User: The target is an IS30 family transposase from Rhizobiaceae: MIPLDYRISQRPDFIGDRSQFGHWEGDLLIARRELGDTNVTSLVERKSRYTVMIKNRSRHSRPIIDKIIDAFSPLPAFARQSFTFDRGTEFRGFRALEDGIGARSWFCDPNSPWQKGAVENTNKRIRRFMPGDTDLSNVAQQQLVDLAHHLNSLPRKCLGYKTPAEVFMAHLRECG
The starting binder is a nanobody, numbered sequentially along its chain: EVQLVESGGGLVQAGGSLRLSCVASGITISGDILAWYRQPPGNERDWVATISRDGTQYADSVKGRFTVSRDNAKNTLYLQMNSLEPEDTATYYCWDLYPWIWGQGTLVTVSS

The predicted pose of the binder on its target:
């Protein structure tokens, strides 16, 4: 059960309006059950729409969270301030994320995908390249990196036709 | 597999110069957005310089003294550091935004 103080209703309004940098949305891309437990964590930075994808061999929470910690720990704290997830059991290890990199976790209300609109939009784009019947065990991490690079290099109307990579890097520079 | 390896750090007196290198393997850095960061002792990583297709950018504290460049044929990113000051003492890291990869760092110590 998700504690009350980690529920999205307690999240500051400035995170919800995407006005500040360093707030991420996370989700799992899961293959059909017969294709095994391999899954992909998709993480999208809300202001820039920058996308990171991480392959997981299992749906156990701790290995999934550990890979997020490893990927984000080298960033300065202002770039990794919070992560918003659904209430999937795969994210129950969220306390380890807070202990490991100091990032606050927020959990969406049930059946409320609009509360993670950036990652839901990005997942739709990802699914054009990796439909739901894709055997994710055959997708190398490098292929995920190449796909994320492609998505992060596309000009976006919501970014004034800048790319997510350009916007993300601009914000990383501003706080240095 | 995919790695960035920094080198060229060391001890230098104030006013001196060093050239840092970041060699990429397993990926081609041509066209990527690449950056140098530094972590002073006891502090978080601070941005130093960026190179992209659109040019170069520098933190105010290093502007005019540091130059970032790359050699696509050697798959290497460089940071030329001139007029070094004790405040430049840090571990310097290269970062390739495309694969989301950091190097292991190279230590620069500037003595007064």
């Amino acid at each position: 059960m998700i504690p009350l103080d980690y529920r999205i209703s307690q999240r500051p309004d400035f995170i919800g309006d995407r006005s500040q940098f360093g707030h991420w949305e996370g989700d799992l891309l899961i293959a059909r059950r017969e294709l095994g437990d391999t899954n992909v964590t998709s993480l999208v930075e809300r202001k820039s729409r920058y996308t990171v994808m991480i392959k997981n061999r299992s749906r156990h929470s701790r290995p999934i969270i550990d890979k997020i910690i490893d990927a984000f720990s080298p960033l300065p704290a202002f770039a990794r301030q919070s992560f918003t997830f659904d209430r999937g059991t795969e994210f129950r290890g969220f306390r380890a994320l807070e202990d490991g990199i100091g990032a606050r976790s927020w959990f969406c209300d049930p059946n409320s995908p609009w509360q993670k609109g950036a990652v839901e939009n990005t997942n739709k784009r990802i699914r054009r390249f990796m439909p739901g019947d894709t055997d994710l065990s055959n997708v190398a991490q490098q292929q995920l990196v190449d796909l994320a690079h492609h998505l992060n290099s596309l000009p976006r109307k919501c970014l004034g036709y800048k790319t997510p990579a350009e916007v993300f890097m601009a914000h990383l520079r501003e706080c240095g | 597999e995919v790695q960035l390896v920094e080198s060229g750090g060391g001890l230098v007196q104030a006013g001196g110069s060093l050239r840092l290198s970041c060699v990429a393997s397993g990926i081609t850095i041509s066209g990527d957005i690449l950056a140098w960061y530094r972590q002073p002792p006891g502090n978080e990583r601070d941005w130093v310089a960026t190179i992209s297709r659109d040019g170069t950018q520098y933190a105010d504290s290093v502007k005019g003294r540091f130059t970032v460049s790359r050699d696509n044929a050697k798959n290497t990113l460089y940071l030329q550091m001139n007029s070094l000051e004790p405040e430049d003492t840090a571990t310097y890291y290269c970062w390739d935004l495309y694969p989301w990869i950091w190097g292991q760092g190279t230590l620069v110590t500037v003595s007064s």
Where does it sit?

Model: On a mostly helical surface. The target's Trp24, Tyr50, Val52, Phe72, Leu75, Phe168 and Met169 form a hydrophobic patch, with polar Asp146, His149, Glu166 and Arg173 nearby. All structures and binding outcomes here are computational predictions, not assay results.

User: In the binder's CDR3, Leu97 lies against the target's Tyr50, Ala165 and Phe168, and its backbone hydrogen-bonds to Tyr50. Will the target be bound less tightly after L97I?

Model: No, more tightly, by prediction. Isoleucine keeps those contacts and adds the target's Met169, while binder Ile33 reaches target Glu166. Branching nearer the backbone may suit this surface. This variant becomes the template.

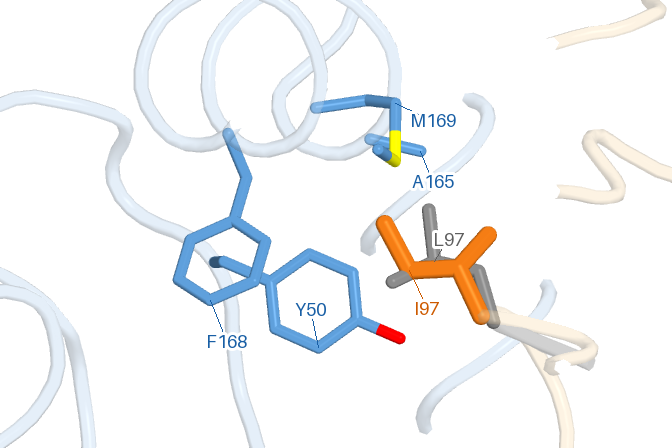
L97I beside Tyr50, Ala165, Phe168 and Met169, with the old side chain gray, the new one orange and target residues blue. In every panel, a dashed line is a polar contact in that particular model; the text follows the consensus of the predictions, so the two can differ.

User: CDR2's Gln57 rests on target Arg173, and CDR3's Tyr98 on target His149, Asn152, Ser153 and Ala165. Tighter or looser binding after Q57E/Y98N?

Model: Far looser, as modelled, with no reliable placement on the target. This variant alone cannot say which edit is responsible.

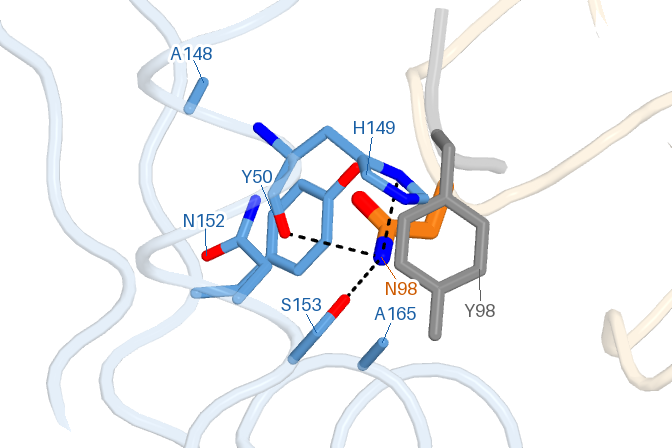
Y98N near the target's His149, Asn152, Ser153 and Ala165.

User: Does Y98N by itself, removing that same ring, do anything to binding?

Model: Yes, it greatly weakens predicted binding, again leaving no dependable pose. In this template, asparagine may be too small to replace the ring's packing.

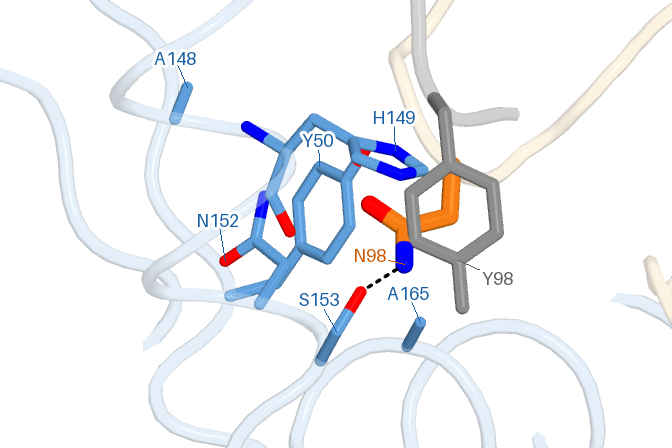
Y98N among target residues Tyr50, His149, Asn152 and Ser153.

User: CDR3's Trp100 nestles among the target's Trp24, Tyr50, Val52, Phe72, Leu75 and Phe168, and hydrogen-bonds to Ala71's backbone. Is W100N bad news?

Model: Yes, predicted binding suffers badly, and no convincing complex forms. A small polar side chain probably leaves that hydrophobic pocket unfilled.

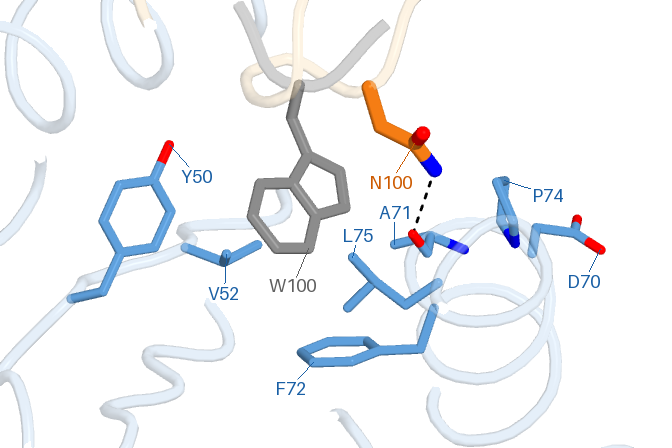
W100N by the target's Tyr50, Val52, Phe72 and Leu75.

User: Pro99, also in CDR3, only grazes target Val145. Will the hold be less tight after P99R?

Model: No, about equally tight in the prediction. Arginine forms a salt bridge with target Asp146 and leans on His149, and binder Asp32 and Trp47 gain contacts. But binder Trp95 and Ile97 lose some hydrophobic packing, perhaps cancelling the benefit. The template stays.

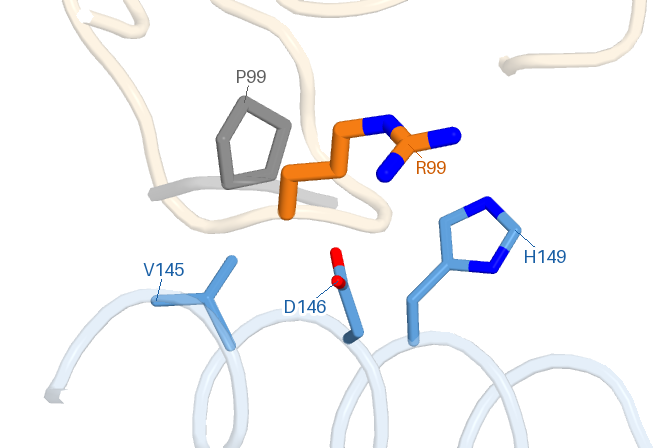
P99R with the target's Val145, Asp146 and His149.

User: Tighter or looser after Q57K/I97L, changing the glutamine on target Arg173 and the isoleucine on Tyr50, Ala165, Phe168 and Met169?

Model: Much looser, computationally, with no trustworthy pose. The starting design docks with Leu97, which points to the lysine, possibly repelled by the target's Arg173.

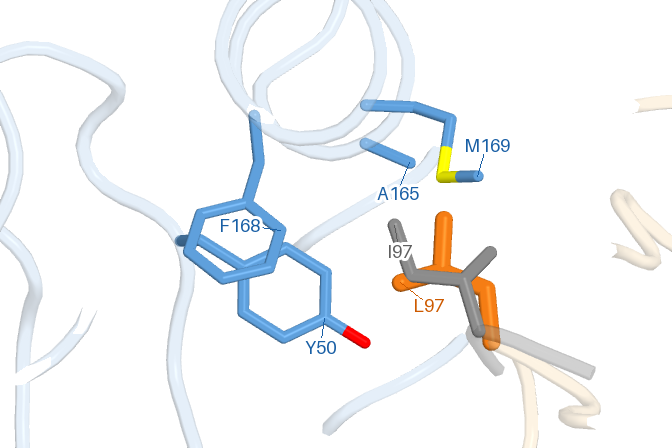
I97L against target Tyr50, Ala165, Phe168 and Met169.

User: CDR1's Ile33 touches target Ala165, Glu166 and Met169, while CDR2's Asp54 sits near the like-charged Glu166. Does I33N/D54S affect binding at all?

Model: Yes, it sharply weakens modelled binding, and the placement becomes uncertain. Losing hydrophobic packing at 33 could outweigh any relief of repulsion, but the edits are not separated.

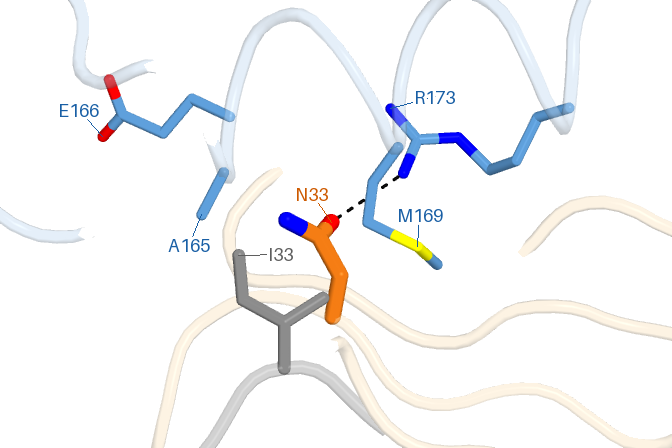
I33N near the target's Ala165, Glu166 and Met169.

User: Is Q57E alone, at the contact with target Arg173, bad news?

Model: Yes, predicted binding falls steeply, with no credible pose, even though glutamate could pair with arginine. Since lysine fares poorly too, the position may need glutamine's neutral amide.

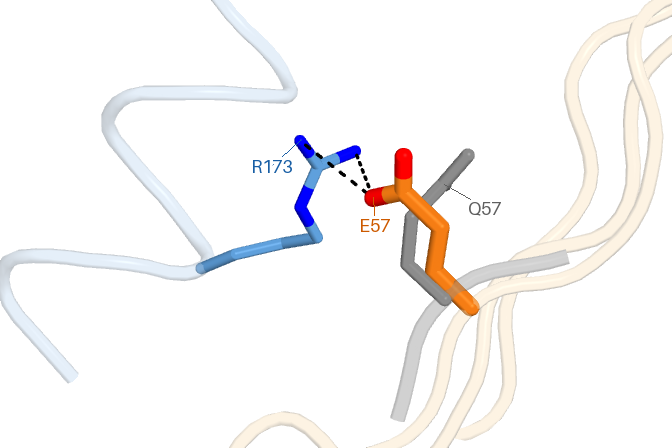
Q57E next to the target's Arg173.

User: Will the target be held less tightly after D54R/W100F, replacing the aspartate near its Glu166 and the tryptophan in its pocket?

Model: Yes, less tightly, as computed. Arg54 makes a salt bridge with target Glu166. Phe100 occupies the pocket but misses target Trp24 and the hydrogen bond to Ala71, and binder Trp95 loses target Leu75. The smaller ring may cost more than the bridge earns, though neither edit is tested alone.

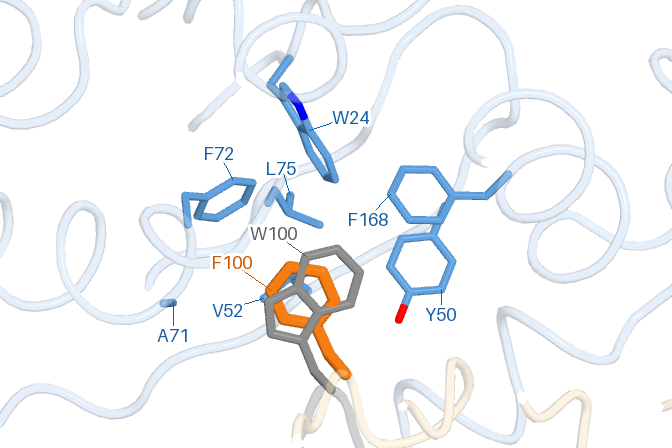
W100F amid target Trp24, Tyr50, Ala71, Phe72 and Phe168.

User: CDR1's Asp32 just brushes target His149. Tighter or looser after D32N?

Model: Far looser in the model, without a settled pose. So faint a contact doesn't explain this, though the negative charge may matter.

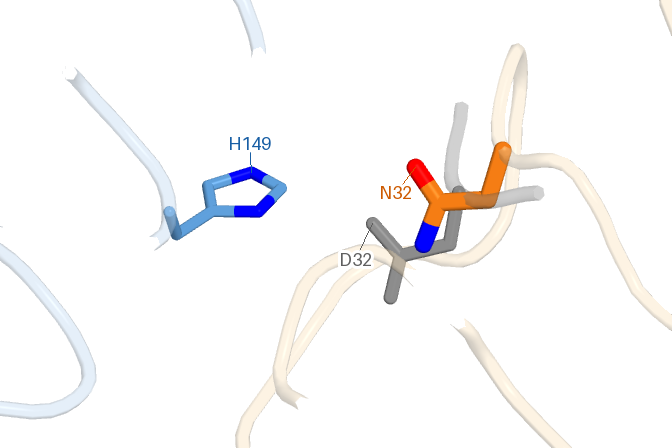
D32N beside the target's His149.

User: Tyr98 still covers target His149, Asn152, Ser153 and Ala165, and Pro99 skims Val145. Does Y98N/P99R do anything to binding?

Model: Yes, it greatly strengthens predicted binding. Asn98 hydrogen-bonds to target Ser153 and touches His149 and Ala165, while Arg99 pairs with Asp146 and rests on His149. Binder Asp32 also hydrogen-bonds to His149, although binder Trp95 and Ile97 give up some packing.

Neither edit helps alone, so the gain belongs to the pair. Perhaps replacing proline frees the loop to position asparagine while arginine anchors it. This is the new template.

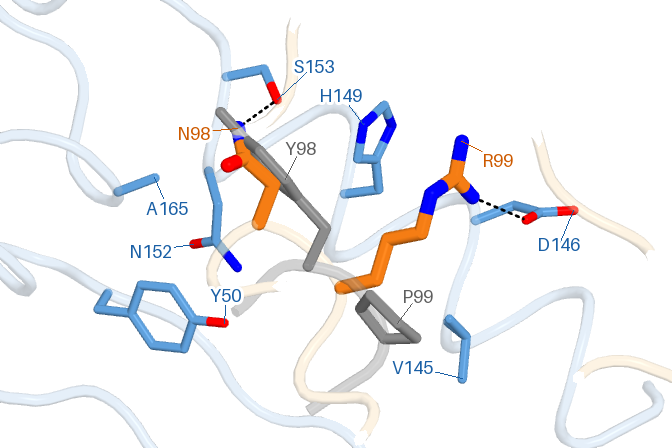
Y98N/P99R along the target's Asp146, His149, Asn152 and Ser153.

User: Trp100 fills the same pocket in this template, still bonded to target Ala71. Is W100N bad news here?

Model: Yes, modelled binding drops heavily and no reliable pose remains. The new polar contacts apparently cannot replace the buried ring.

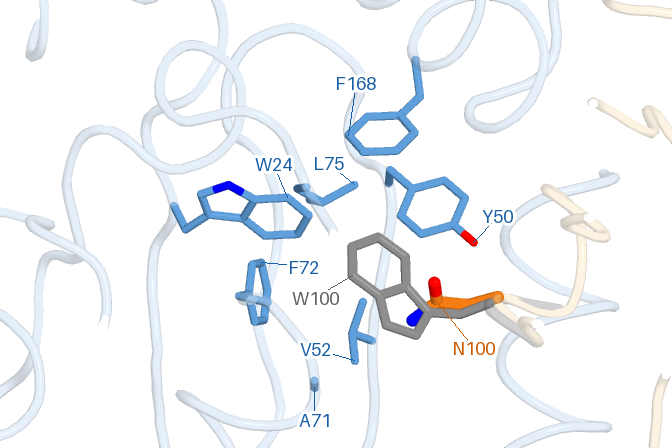
W100N, laid onto the template's pose, with target Trp24, Tyr50, Phe72 and Phe168.

User: CDR1's Thr28 has no lasting target contact. Will binding be less tight after T28S/W100N, which also replaces the pocket tryptophan?

Model: Yes, far less tight by prediction, with docking again unresolved. W100N does that by itself, so this says little about Ser28 except that it offers no rescue.

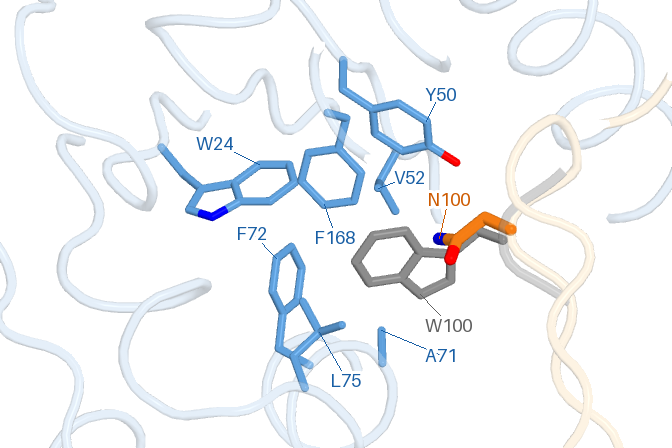
W100N, overlaid on the template's pose, near target Val52, Ala71, Leu75 and Phe168.

User: The binder's Ser52, in CDR2, makes no consistent contact. Ile97 now touches target Ala165 and Met169 and keeps its backbone bond to Tyr50. Tighter or looser after S52D/I97V?

Model: Tighter, as predicted. Asp52 comes just within reach of target Arg173, while Val97 keeps the backbone bond and Met169 but loses Ala165. Charge attraction or an easier fit might help, but the contacts don't settle which. Both edits enter the template.

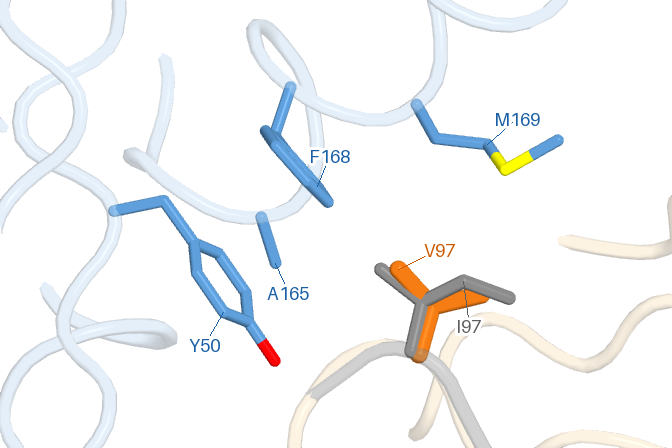
I97V with the target's Tyr50, Ala165, Phe168 and Met169.

User: Ile33 lies on target Ala165, Glu166 and Met169, and Arg99 pairs with Asp146 and touches His149. Does I33L/R99V change binding at all?

Model: Yes, it weakens computed binding. Leu33 loses target Ala165, and Val99 touches Val145 and His149 but cannot form the salt bridge. The binder's framework residues Val2 and Glu44 also lose contacts. The missing bridge is a plausible cause, though not an isolated one.

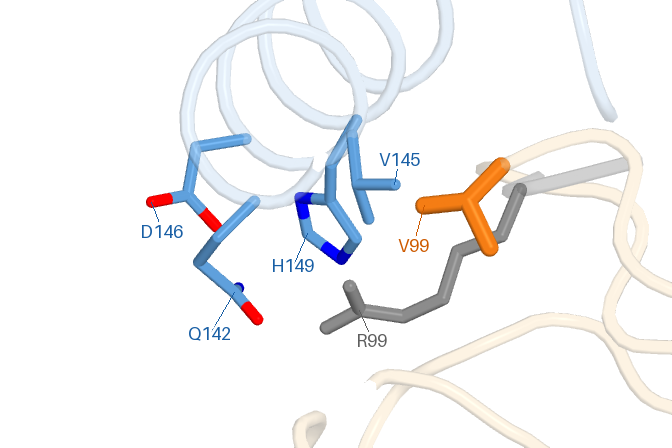
R99V by the target's Gln142, Val145, Asp146 and His149.

User: Asp32 now hydrogen-bonds to target His149. Is D32E bad news?

Model: No, it's about neutral in the prediction. Glutamate keeps the bond and adds packing on His149, but binder Asn98 loses that histidine and Arg99 loses its salt bridge. The changes may offset each other, and the template stays.

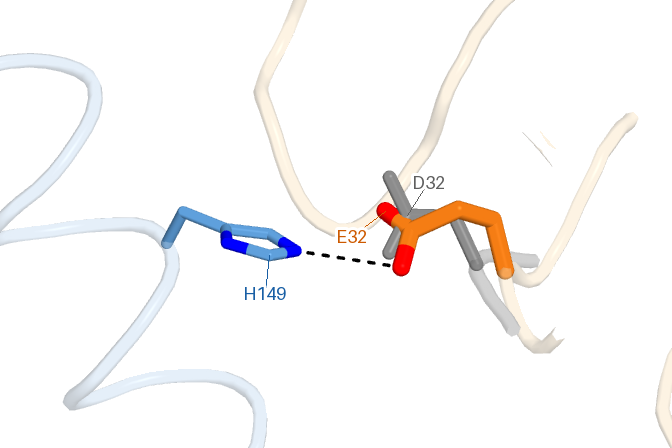
D32E facing the target's His149.

User: Which design comes out best overall?

Model: The one carrying S52D/L97V/Y98N/P99R, with a confidently modelled interface and far better predicted binding than the start: EVQLVESGGGLVQAGGSLRLSCVASGITISGDILAWYRQPPGNERDWVATIDRDGTQYADSVKGRFTVSRDNAKNTLYLQMNSLEPEDTATYYCWDVNRWIWGQGTLVTVSS

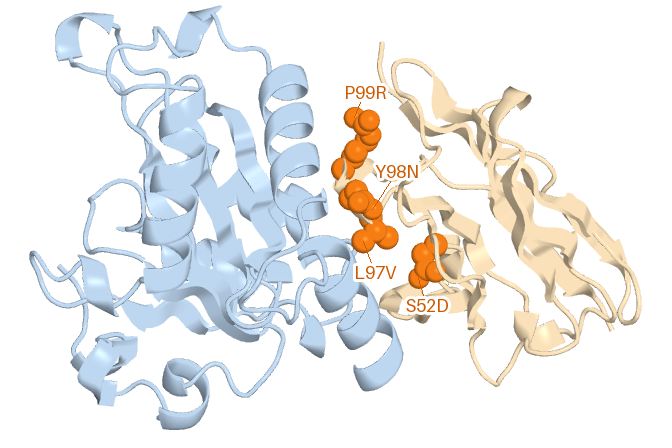
The whole final complex, with the target pale blue, the binder pale orange and side chains that differ from the start as orange spheres.

User: What does this target want from a binder?

Model: The predictions favor a large aromatic at binder position 100, with tryptophan both filling the hydrophobic pocket and hydrogen-bonding to target Ala71. Binder Trp95 and Ile33 add hydrophobic packing, and position 97 suits a beta-branched residue, isoleucine or valine, with its backbone bonded to target Tyr50.

On the polar side, they favor binder Asn98 and Arg99 together, facing target Ser153 and Asp146, an acidic residue at 32 by target His149, and neutral Gln57 on target Arg173. Asp52 accompanies a gain, but its own contribution is unknown.

They argue against asparagine at 100 or 32, either charge at 57, and Asn98 while Pro99 remains. Replacing Ile33 or Arg99 also looks risky, although that evidence comes only from paired edits.